# Side-chain swaps in a minibinder for a Panacea domain protein

The target is an antitoxin SocA-like Panacea domain-containing protein from Bradyrhizobium. Its site is mostly helical, with aromatic and aliphatic side chains alongside charged ones.

Target sequence: MVFVIEAKMNIQDACDYIIVRLTEDGGFLNVLKLHKLLYYCQAWSLAFGRGPLFPQNSFQAWVHGPLSRAVYDRFVQTKAMYSSVGLPDVRQGFDPMGLTEADRAFINSVLEVYAPLSGDQLEEMTHREEPWIEARAGVSASSATWVSSLKQRSIA

Starting 72-residue binder: SEDEEIKESAKKFMKSSSPEIRKFNQKAFKKMLKKFGFSRKEIKKYLKEFMALDGDDDEDLEELLNEDDDDQ

Predicted structure:
Amino acid sequence: MVFVIEAKMNIQDACDYIIVRLTEDGGFLNVLKLHKLLYYCQAWSLAFGRGPLFPQNSFQAWVHGPLSRAVYDRFVQTKAMYSSVGLPDVRQGFDPMGLTEADRAFINSVLEVYAPLSGDQLEEMTHREEPWIEARAGVSASSATWVSSLKQRSIA
Amino acid sequence: SEDEEIKESAKKFMKSSSPEIRKFNQKAFKKMLKKFGFSRKEIKKYLKEFMALDGDDDEDLEELLNEDDDDQ
């Protein structure tokens, strides 16, 4: 057994951890890329047979690829998709060391693979992967939000 | 069973029509298996199962594994 995943991980803890890890040394991260990295964390958890990393959350197939409704709602009033996120956007009192060593190691492994790619590159990759393609089947190209979720299944 | 449903979802995630994305995901999977402490035999087993999802054959698998000199 390589690592243990808690029965649930709060998606907002993973969100803040990613923001800290990618921006604490001055790195760039926007809202689009944040969503994609969270998606790949969930997708790889499923691929390793560990179940969904965020069991209370699913990702919806938007025009911009898979997005979390919970994370979208958190940022929608202050950020556009290409707006940067950084340490000022992390929840008050968040401590990255509050996550277990196993959870940090898992997220870090996903970041090592996918964080070198841009949000646009990650979006393009998800557009060519079956979960997004199938979830988008029959959805109007002009729909970018909630309406598309009426035909959605959890894609990760 | 739950394991079969989870494997089916993972297979769906990994499936792509783009050869470049498939190759990237194959290398990503190998790298993650190594970081999670799987043995070389286990990595070969899981890569074989993963690559078979996209119709890749044993020669494609051996090519990926033989490039291990950079991943030792």

None of these binders has been made or assayed; all structures and binding effects are predictions. Each step swaps binder residues in the baseline, the best design so far.

## Step 1: S17D

Q: Loop residue S17 only grazes target R128. What affinity change is expected from S17D?

A: An increase. D17 forms a salt bridge with R128, and pairing opposite charges probably explains the gain. S17D enters the baseline.

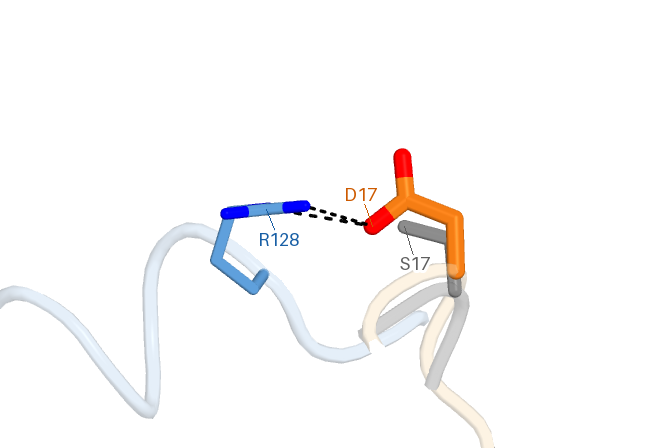
S17D beside target R128, with the old side chain gray, the new one orange and target residues blue. Each close-up shows one of several predicted models, with close polar atoms joined by dashes; the text follows the consensus of the predictions, so the two can differ.

## Step 2: N25H and F38Y

Q: N25, in helix 2, hydrogen-bonds to target Y114 and E129, while loop residue F38 touches target M1. Is it correct that N25H with F38Y outperforms the baseline in predicted binding?

A: Correct, by a wide margin. The binder repositions, and H25 keeps both hydrogen bonds while resting against target Y40, Y114 and E129. Y38 has no lasting contact, and binder K12 gains a salt bridge to target E134. Histidine's polar ring plausibly helps, though this step cannot separate the swaps. Both are kept.

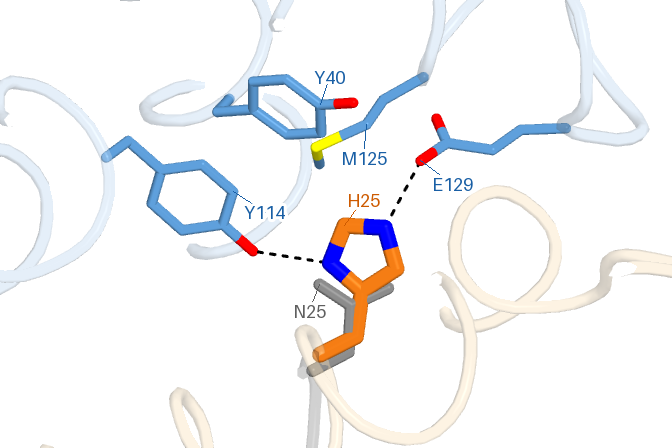
N25H among target Y40, Y114, M125 and E129.

## Step 3: M14W and L33R

Q: M14, in helix 1, lies against target W44, and L33, in helix 2, against target F48. Do M14W and L33R leave the target bound more firmly in the model?

A: No, far less firmly. The binder moves, leaving W14 just brushing target A47 and R33 just brushing F48. Extra bulk, a charge beside an aromatic patch, or both may be responsible. Neither swap is kept.

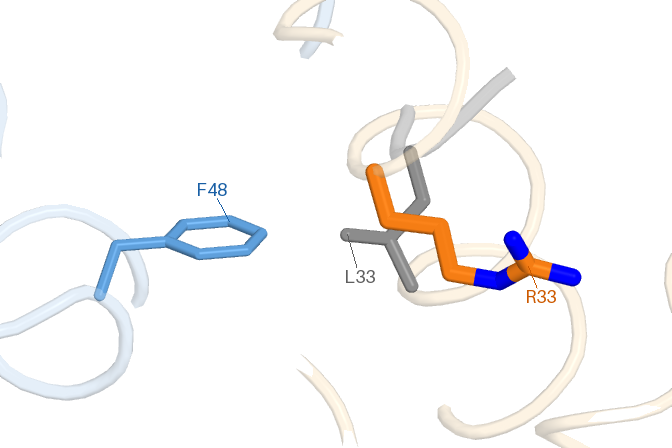
L33R near target F48.

## Step 4: K7R and A10Q

Q: In helix 1, K7 has no regular target partner and A10 touches target L46. Statement: K7R with A10Q would impair predicted recognition. True?

A: Not true; it stays about steady. R7 remains unengaged and Q10 still meets L46, suggesting some room at these positions. The baseline is unchanged.

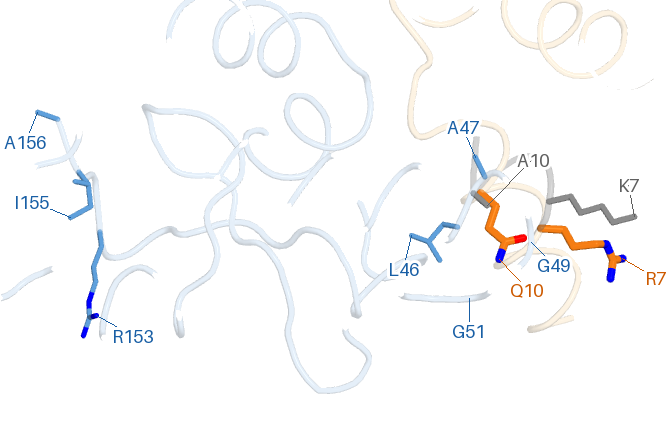
K7R and A10Q, with target residues including L46, A47 and R153.

## Step 5: H25F and A28M

Q: H25 contacts target Y40 and hydrogen-bonds to Y114 and E129. One turn along, binder A28 sits against target V113 and Y114. What affinity change is expected from H25F with A28M?

A: A large decrease, with no reliable placement of the binder. Phenylalanine cannot make histidine's hydrogen bonds, and methionine may crowd a space suited to alanine. Either could matter, and both are dropped.

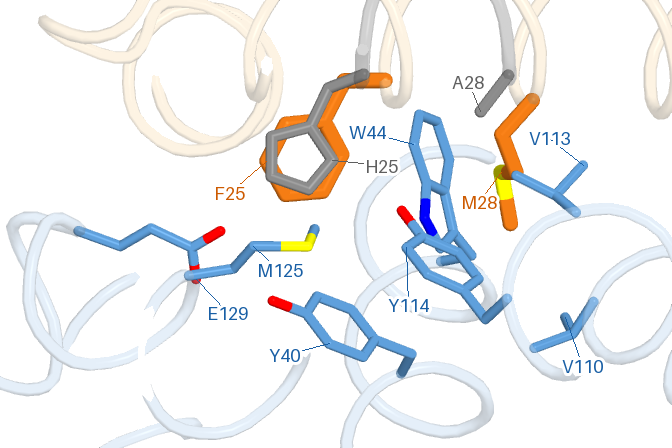
H25F and A28M, with target residues including Y40, V113, Y114 and E129.

## Step 6: F13L

Q: F13, in helix 1, nestles among target Y40, A43, W44, A47 and P131. Is it correct that F13L outperforms the baseline in predicted binding?

A: Incorrect; it underperforms. The binder settles differently, and L13 reaches only target A43 and L46. Leucine probably fills this aromatic-lined pocket less well than a flat ring. F13 stays.

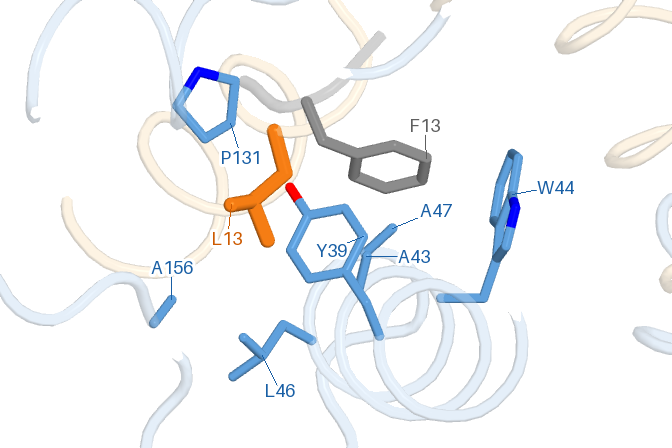
F13L, with target residues including A43, W44, L46 and P131.

## Step 7: F13V and H25I

Q: F13 occupies the pocket by target Y40 and W44, and H25 bonds to target Y114 and E129. Do F13V and H25I leave the target bound more firmly in the model?

A: No, far less firmly, and no dependable binding arrangement emerges. Valine offers less surface and isoleucine has no side-chain hydrogen bonds, but their shares of the loss are unknown. Both are discarded.

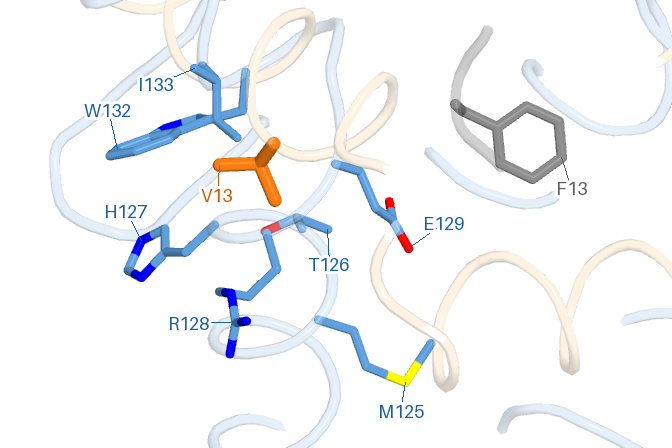
F13V, with the variant overlaid on the earlier pose, near target residues including M125, R128 and E129.

## Step 8: K35Y

Q: K35, in helix 2, touches target S109 and forms a salt bridge with E112. Statement: K35Y would impair predicted recognition. True?

A: True. In a rearranged complex, Y35 hydrogen-bonds to the backbone of target F3, I5 and A102 and touches V4, A105 and F106. However, the salt bridges to target E112 and E134 vanish, as does binder F13's contact with target P131. The new contacts apparently fail to compensate, so K35 stays.

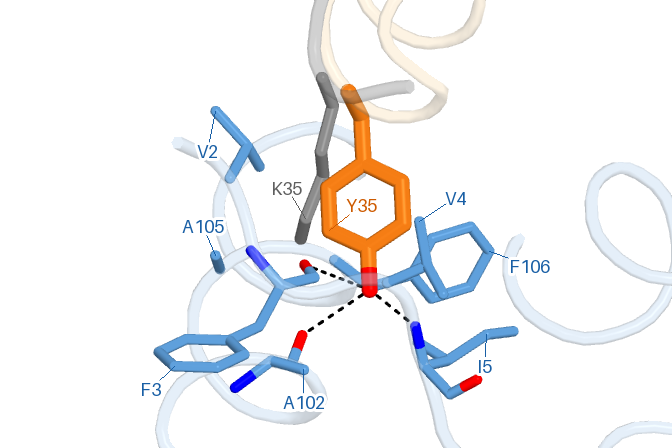
K35Y, with the old binder overlaid on the new pose, near target residues including F3, I5, A102 and F106.

## Step 9: F24A

Q: F24, in helix 2, covers target V113, Y114, L117 and M125. What affinity change is expected from F24A?

A: A large decrease. A24 scarcely reaches V113, the binder shifts, and its K15 and S16 lose hydrogen bonds to the backbone of target E130 and R128. The ring likely both buries hydrophobic surface and holds the nearby loop in register. F24 is retained.

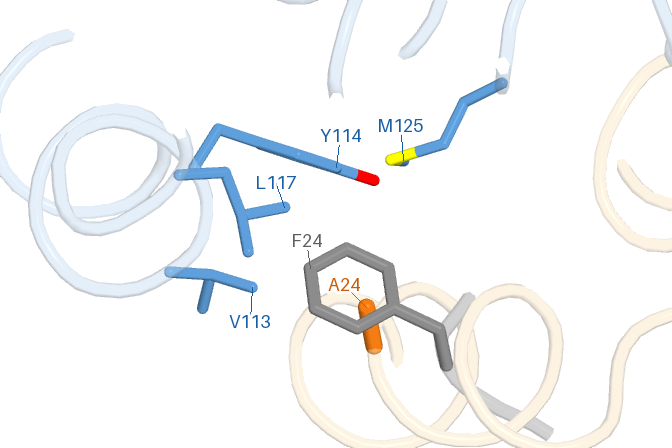
F24A facing target V113, Y114, L117 and M125.

## Step 10: Y38F

Q: Loop residue Y38 makes no persistent target contact. Is it correct that reverting it with Y38F outperforms the baseline in predicted binding?

A: Incorrect; performance is on par. F38 touches target F3 without evident benefit. This reversal points to N25H as the main source of the gain in step 2. Y38 remains.

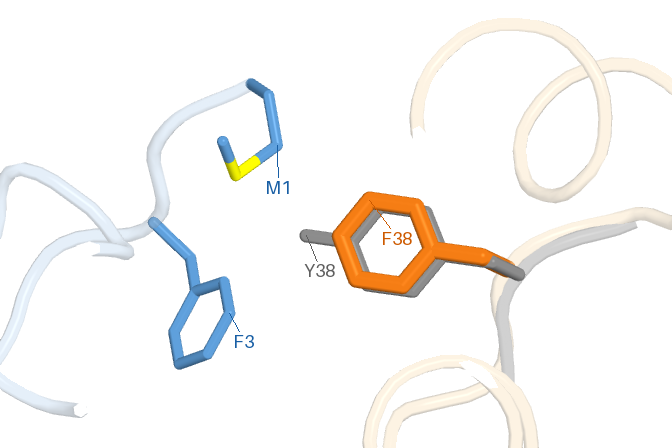
Y38F near target M1 and F3.

## Step 11: K7L and K35Q

Q: K7 has no consistent partner, whereas K35 touches target S109 and pairs with E112. Do K7L and K35Q leave the target bound more firmly in the model?

A: No, less firmly. L7 stays unengaged and Q35 only skims target A105 and S109. The binder moves, its K31 takes over E112, and its K12 loses target E134. Removing the charge at 35 is a plausible cause, consistent with K35Y, though K7L may contribute. Neither is kept.

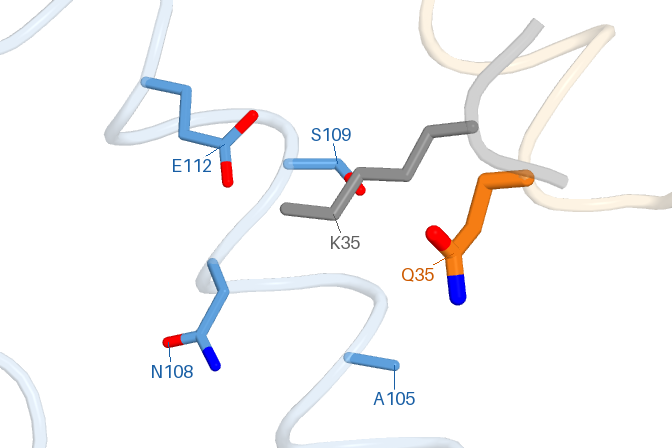
K35Q near target A105, N108, S109 and E112.

## Step 12: M32I

Q: M32, in helix 2, rests against target W44, F48 and S109. Statement: M32I would impair predicted recognition. True?

A: True. I32 keeps those partners and adds target F106, but the binder is displaced: H25 fits less closely against target E129, and F36 leaves target S109. Branched isoleucine may adapt to this spot less readily than flexible methionine. M32 stays.

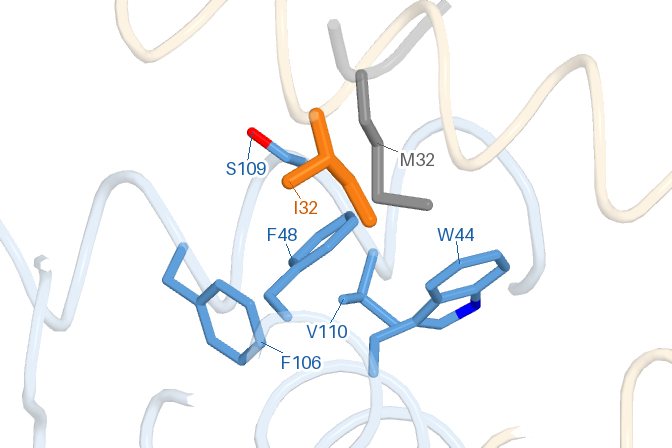
M32I among target W44, F48, F106, S109 and V110.

## Step 13: F13A and H25I

Q: F13 lies against target Y40 and W44, while H25 hydrogen-bonds to target Y114 and E129. What affinity change is expected from F13A with H25I?

A: A large decrease, and the binder's position is again uncertain. Removing both rings probably weakens two anchors at once, although neither swap is isolated. The baseline stands.

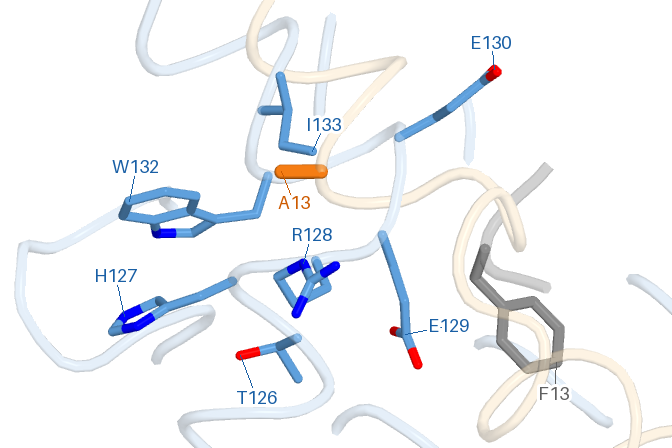
F13A, with the variant overlaid on the earlier pose, near target residues including R128, E129 and E130.

## Step 14: S9E and F50M

Q: S9, in helix 1, touches target R153, while F50, in helix 3, has no stable target contact. Is it correct that S9E with F50M outperforms the baseline in predicted binding?

A: Correct. The binder's placement changes, yet neither new side chain engages the target consistently. The contacts do not explain the gain, and neither swap can be credited alone. Both join the baseline.

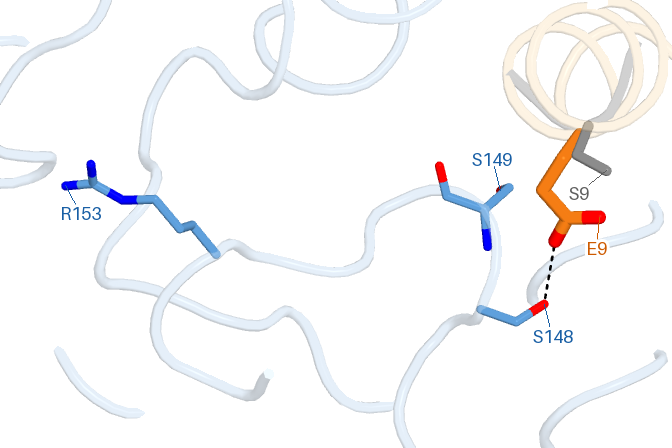
S9E near target S148, S149 and R153.

## Step 15: F13L

Q: In the updated baseline, F13 still meets target Y40, A43, W44, A47 and P131. Does F13L now leave the target bound more firmly in the model?

A: No, less firmly. L13 touches target Y40, A43, W44 and W146 but misses A47 and P131, and binder K12 loses its salt bridge to target E134. A second loss strengthens the inference that the pocket prefers the ring. F13 stays.

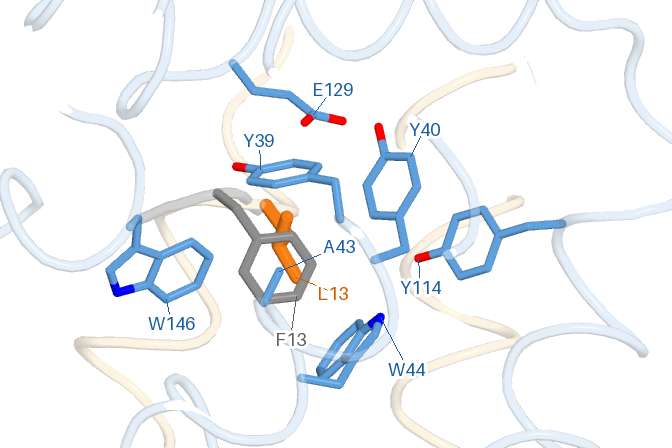
F13L, with target residues including Y40, A43, W44 and W146.

## Step 16: F13L and D17E

Q: F13 fills the pocket by target Y40 and W44, and D17 pairs with target R128. Statement: F13L with D17E would impair predicted recognition. True?

A: True, severely. L13 touches target Y40, W44 and W146, while E17 hardly meets R128. Binder A10, K12 and M14 lose their links to target L46, E134 and W44, respectively. The drop exceeds that of F13L alone, suggesting that glutamate's extra length misplaces the charge, at least alongside L13. Both are rejected.

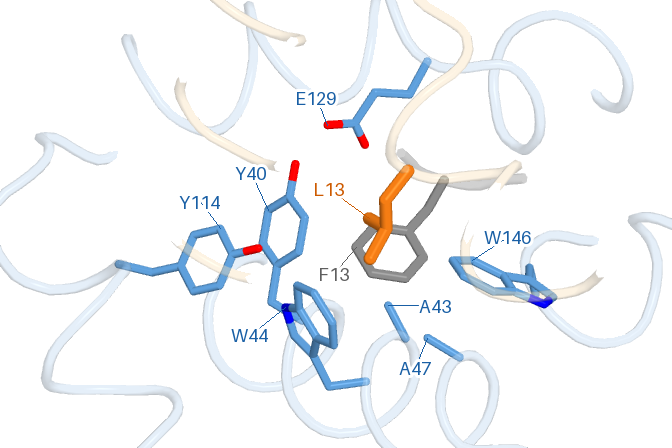
F13L, with target residues including Y40, W44, A47 and W146.

## The resulting design

The best design comes from step 14 and carries S9E, S17D, N25H, F38Y and F50M. It is predicted to bind far better than the start, with a confidently modelled interface.

Final sequence: SEDEEIKEEAKKFMKSDSPEIRKFHQKAFKKMLKKFGYSRKEIKKYLKEMMALDGDDDEDLEELLNEDDDDQ

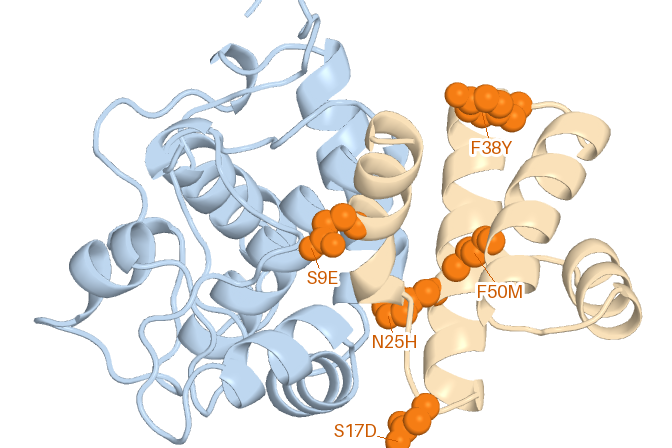
The final complex, with the target pale blue, the binder pale orange and side chains that differ from the start as orange spheres.

## What this target wants from a binder

The predictions favor phenylalanine at binder position 13, beside target Y40 and W44, and at 24, over target V113, Y114, L117 and M125. At 25 they favor histidine, whose ring fits against the target while hydrogen-bonding to its Y114 and E129. Flexible methionine suits position 32, with binder F29, L33 and F36 also covering target F48.

Around this core, the favored charges are aspartate at 17 for target R128 and lysine at 35 for target E112. Binder K12 pairs with target E134, a link that several weaker variants lose. Positions 7, 10 and 38 appear more tolerant, and the benefit of E9 with M50 remains unexplained.

The predictions argue against shrinking 13 or 24, branching at 32, and removing the charge at 35. On evidence from paired swaps only, they also discourage glutamate at 17, nonpolar residues at 25, more bulk at 14 or 28, and arginine at 33.